# Mutating a minibinder against a putative ascorbate peroxidase

The target is putative L-ascorbate peroxidase 6, chloroplastic/mitochondrial, from Mesangiospermae.

Target sequence: MSSSAVCPASDPAQLKSAKEDIRGILKTTFCHPILVRLGWHDAGTYDKNIAEWPQCGGANGSLRFEIELKHAANAGLVNALKLLQPIKDKYSGVTYADLFQLASATAIEEAGGPKIPMKYGRVDVSGPEQCPPEGKLPGKTAG

Starting binder: QSARYKLYKNAYKALKKYAKDTKDKEAKKDLKDLKKLLKKLKDKESEKTFDKAEKKIGRLLLIFDAALMVIPESEYTDDHKEFYKTFPGLQ

The structures and effects on binding described here are a prediction model's presumably reasonable guesses, and none is measured.

## Binder loop and helix 3 near target R37 and K27

L90I changes a binder loop leucine that rests on target P33 and makes a backbone hydrogen bond to target R37. Computed binding stays about the same. Isoleucine keeps both contacts and also reaches target I34, which suggests that either hydrophobic shape fits here. The starting design remains the current lead.

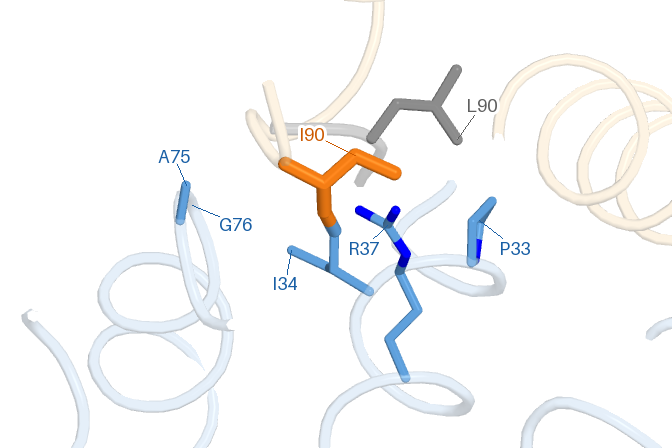
L90I near target P33, I34 and R37, with the old side chain in gray, the new one in orange and target residues in blue. Dashes in these pictures mark polar contacts in a single prediction; some don't hold up in repeat predictions, and the text doesn't count them.

E54R reverses a charge on binder helix 3, where the glutamate lies against target K27 and forms a salt bridge with it, but also sits near the negative target E110. The predicted effect is neutral, and the mutation is not kept. Arginine still lies against target K27 and now pairs with target E110, while binder D51 loses its salt bridge to target K27. The electrostatic gains and losses may roughly cancel.

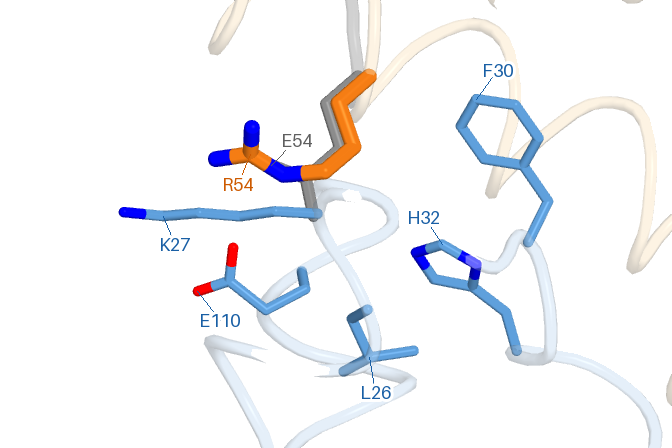
E54R among target L26, K27, F30, H32 and E110.

Farther along helix 3, M69R replaces a methionine that only grazes target R37 and K140. The mutant is predicted to bind better and becomes the current lead. The arginine lies along target R37 despite their shared positive charge, binder D65 loses its salt bridge to that residue, and binder E54 gains contact with target H32. Added packing may outweigh the electrostatic cost, but the contacts do not clearly explain the gain.

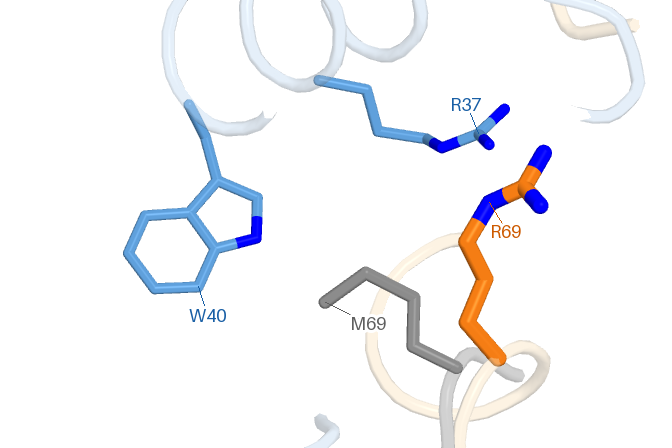
M69R beside target R37 and W40.

## Around target F30 and P33

F87W enlarges a binder loop phenylalanine that sits against target F30. Computed binding goes down sharply. The model cannot place this mutant with confidence, so there are no new contacts to read. The larger ring system may not fit the space that phenylalanine occupies.

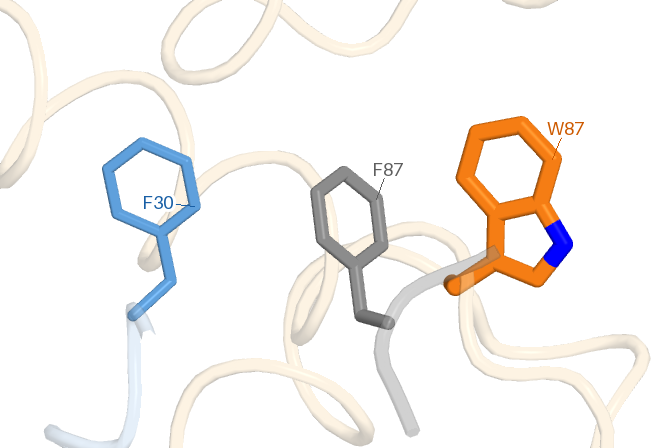
F87W laid onto the earlier design's pose, beside target F30.

D65I puts a hydrophobic side chain on helix 3, replacing an aspartate that rests on target P33 in the current lead. By the model, the mutant is far less likely to bind, and no reliable complex emerges. The salt bridge to target R37 is already gone, so its loss cannot be the cause. Perhaps the site needs a polar group, or the branched isoleucine sits poorly in this helix.

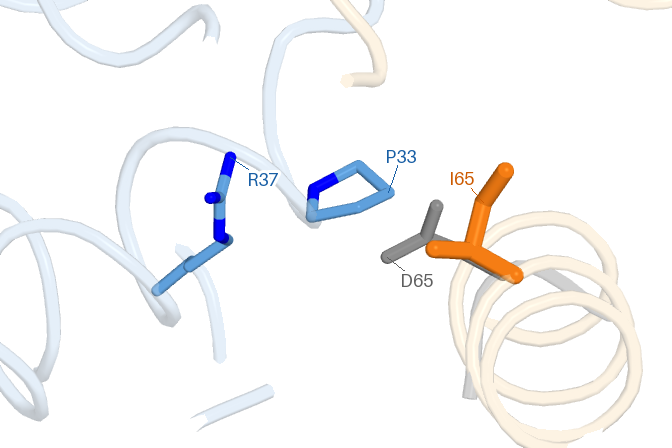
D65I near target P33 and R37.

On binder helix 1, Y8A removes a tyrosine that leans on target F30 and hydrogen-bonds to the backbone of target K27. Predicted binding is essentially unchanged, and the current lead keeps its tyrosine. Alanine makes no lasting target contact. Binder R4 and D51 also lose their contacts with target K27, and binder L7 loses target F30, while binder K55 gains target E110. The tyrosine seems dispensable, though the contacts do not explain why so many losses are tolerated.

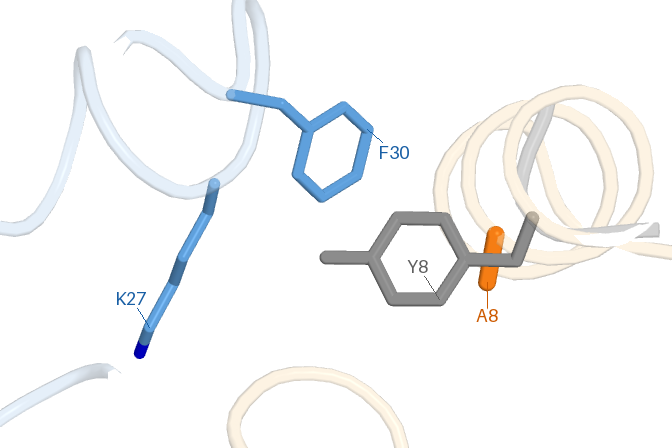
Y8A beside target K27 and F30.

## Helix 3 near the end of the target chain

V70Y replaces a helix 3 valine that just brushes target G143. The predicted effect is negative. Tyrosine makes only a glancing contact with target K140, so it may add bulk at the rim without finding a surface to settle on.

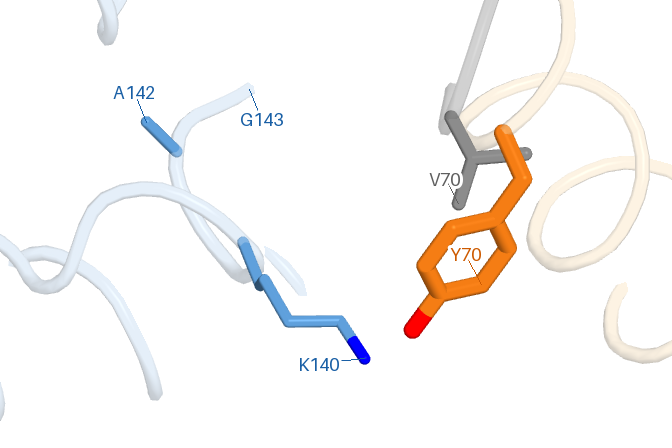
V70Y near target K140, A142 and G143.

## Helices 1 and 3 against target L26 to P33

L7S puts a small polar residue in place of a helix 1 leucine that contacts target T28 and F30. The modelled interface deteriorates severely, leaving the binder's position uncertain. Serine probably cannot supply the nonpolar cover that leucine gives the target's aromatic ring.

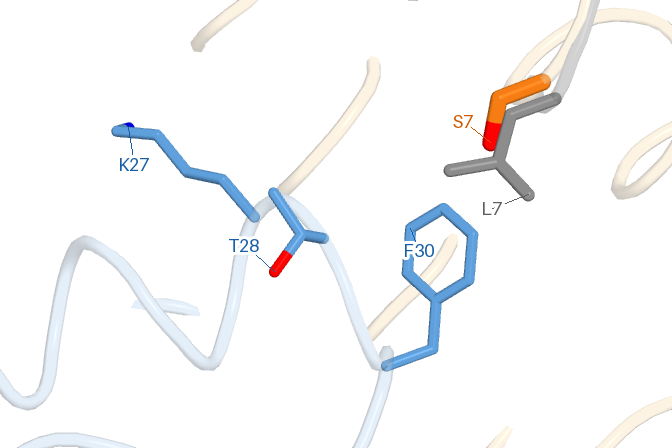
L7S beside target K27, T28 and F30.

The next mutant combines L61Y on helix 3 with L90G in the loop. Binder L61 sits against target F30 and P33, and binder L90 also meets target P33. The pair is predicted to bind much worse, with no dependable placement. Tyrosine could crowd the interface, while glycine removes a side chain and could loosen the loop, but their effects cannot be separated.

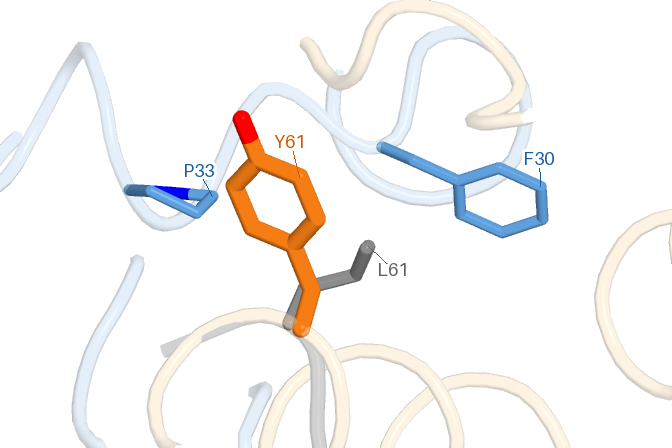
L61Y laid onto the earlier design's pose, near target F30 and P33.

G58Y adds a large ring to helix 3 where glycine makes only faint contact with target H32 and A111. The predicted effect is strongly negative, and the model settles on no clear arrangement. A likely reason is that the helix passes too close to the target to admit a ring. Sparse contacts at a glycine need not mean there is room to fill.

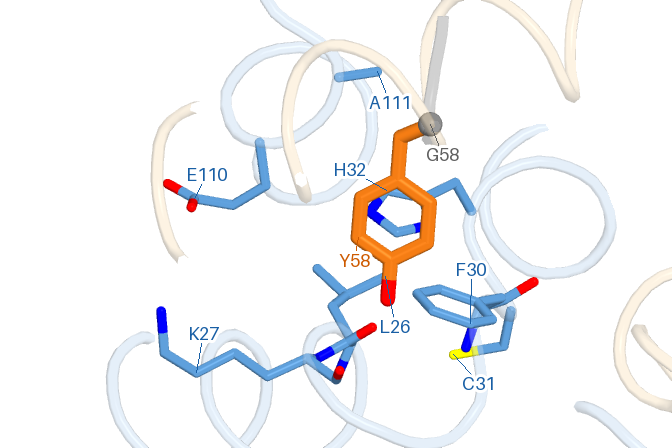
G58Y laid onto the earlier design's pose, among target residues including F30, H32, E110 and A111.

E54L removes the charge of the helix 3 glutamate. In the current lead it lies against target K27 and H32, with a salt bridge to the first and a hydrogen bond to the second, and remains close to target E110. Computed binding goes up, making this mutant the current lead. Leucine nestles among target L26, K27, F30 and H32, although binder D51 loses its salt bridge to target K27. Since arginine makes no difference here and leucine helps, the site appears to reward hydrophobic packing more than either charge.

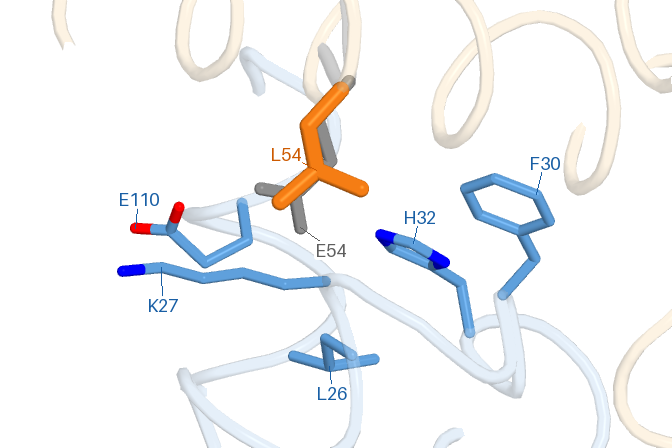
E54L among target L26, K27, F30, H32 and E110.

## The loop near target F30 and C31, and outlying positions

F87M exchanges the loop phenylalanine on target F30 for a flexible hydrophobic chain. The mutant is predicted to bind far worse and has no trustworthy docked structure. With tryptophan also poorly tolerated, hydrophobicity alone seems insufficient, and the size and flat shape of the phenyl ring may matter.

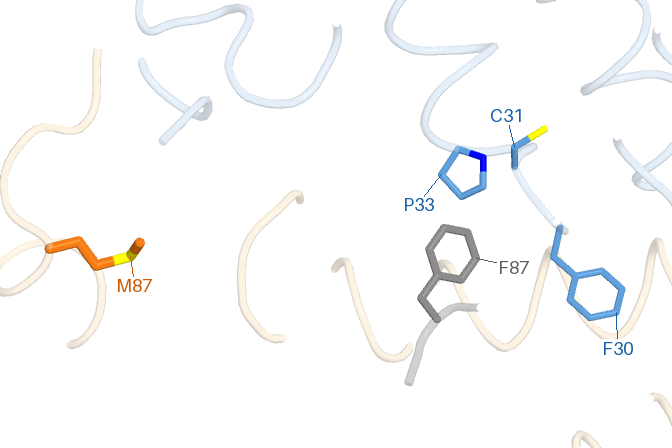
F87M laid onto the earlier design's pose, near target F30, C31 and P33.

D30A and G89V come together. Binder D30, on helix 2, has no persistent target contact, and binder G89, in the loop, only skims target T29. The modelled interface improves, and both mutations pass into the current lead. The alanine still makes no lasting contact, whereas the valine rests on target C31. That new hydrophobic contact, perhaps with a stiffer loop, is a plausible cause, but neither mutation is tested alone.

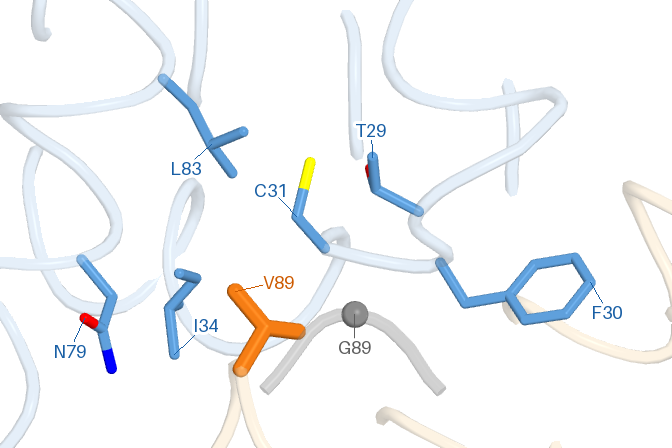
G89V with the old binder laid onto the new pose, near target residues including T29, F30, C31 and I34.

R4W replaces a helix 1 arginine that lies against target K27. By the model, binding becomes much less likely, and the binder has no well-defined position. Arginine's slender, flexible chain may fit alongside the target lysine in a way that a rigid, bulky ring cannot.

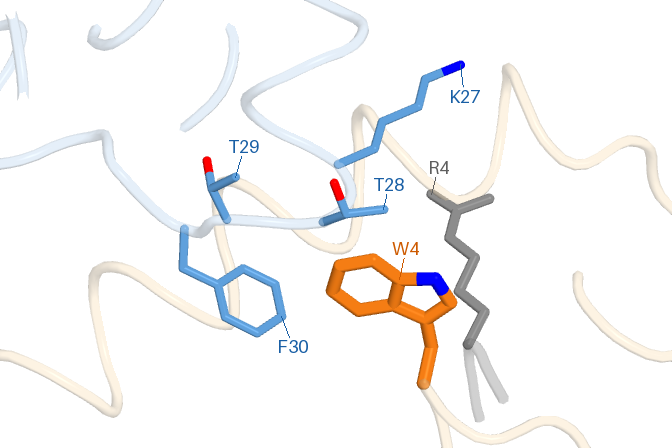
R4W laid onto the earlier design's pose, beside target K27, T28, T29 and F30.

H80Q and T86A change two residues on binder helix 4, neither in regular contact with the target. Computed binding goes down steeply, with no convincing complex. Interface contacts do not explain this. One or both residues may support the binder's fold or position the neighboring loop.

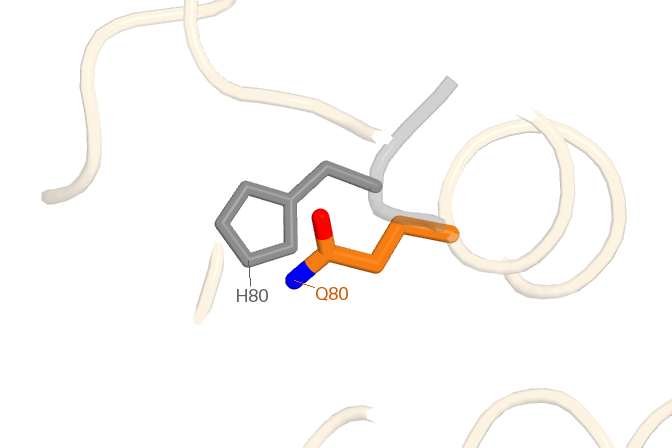
H80Q laid onto the earlier design's pose, with no target residue close enough to be drawn.

## The surface facing target F30, P33 and A111

L61A shortens the helix 3 leucine that spans target F30 and P33. This mutant is predicted to bind worse. Alanine keeps target P33 but no longer reaches target F30, and binder L62 loses contact with target V36. The shorter side chain probably leaves a gap in the hydrophobic center of the interface.

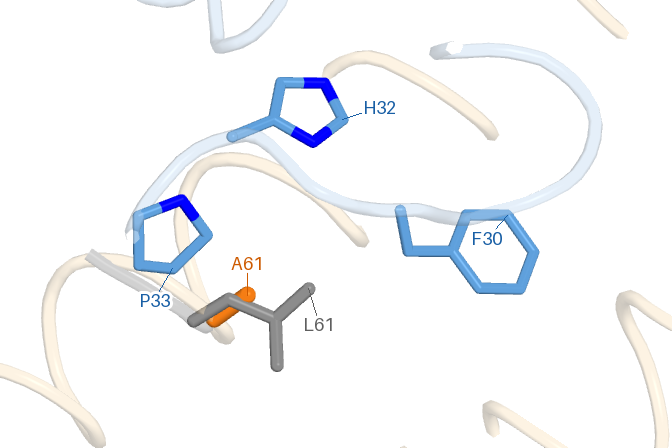
L61A near target F30, H32 and P33.

L7M and G58I alter the helix 1 leucine on target T28 and F30, and the helix 3 glycine that lightly meets target H32 and A111. The modelled interface deteriorates greatly, and no reliable placement remains. Crowding at binder position 58 would agree with the G58Y result, though methionine may also be a poor substitute for the leucine.

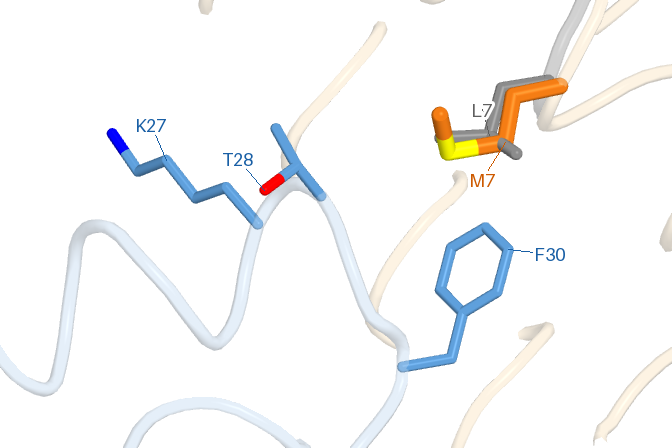
L7M beside target K27, T28 and F30.

R59L and F87L introduce leucines at a helix 3 arginine that grazes target A111 and at the loop phenylalanine on target F30. The predicted effect is large and negative, with the binding arrangement unresolved. Loss of the phenyl ring would fit the other results at binder position 87, but a contribution from R59L cannot be excluded.

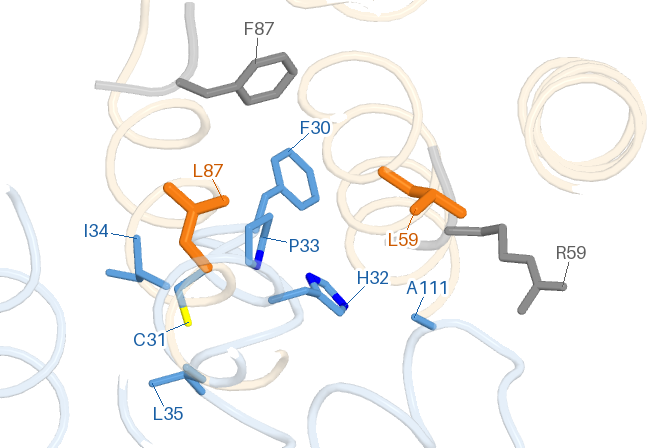
F87L and R59L laid onto the earlier design's pose, near target residues including F30, P33 and A111.

## The interface as a whole

The best design carries D30A, E54L, M69R and G89V. It is predicted to bind far better than the starting binder, and the model is confident in its interface.

Final binder: QSARYKLYKNAYKALKKYAKDTKDKEAKKALKDLKKLLKKLKDKESEKTFDKALKKIGRLLLIFDAALRVIPESEYTDDHKEFYKTFPVLQ

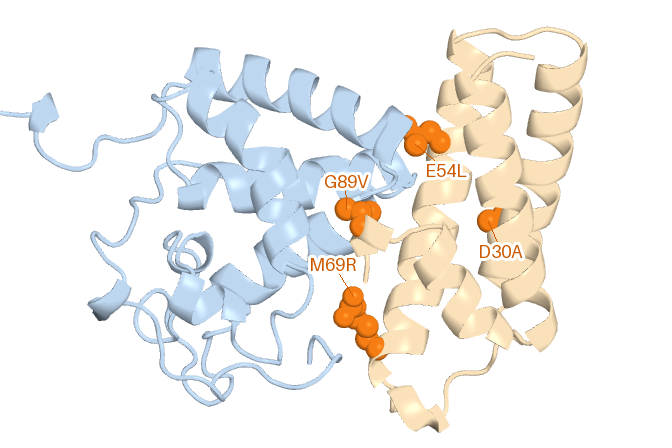
The whole final complex, with the target in pale blue, the binder in pale orange and the side chains changed by D30A, E54L, M69R and G89V as orange spheres.

The predictions favor a closely fitted hydrophobic surface around target F30 and P33. Binder L7, L61 and F87 appear to carry it, with further contacts from binder A11, I57 and L62, which are not mutated here. On the binder, leucine is preferred to serine at position 7, to alanine at 61, and to either glutamate or arginine at 54. Position 87 favors phenylalanine over both a larger ring and a flexible chain.

Around that center, the model favors binder arginines at 4 and 69, against target K27 and R37 respectively, and aspartate over isoleucine at 65. Binder V89, on target C31, is favored in combination with binder A30. Binder position 90 accepts leucine or isoleucine, and position 8 tolerates alanine.

The predictions argue against bulk at binder G58, large aromatic rings at binder positions 4 and 70, and trimming the central leucines. They also disfavor combining H80Q with T86A, even though neither position holds a steady contact with the target.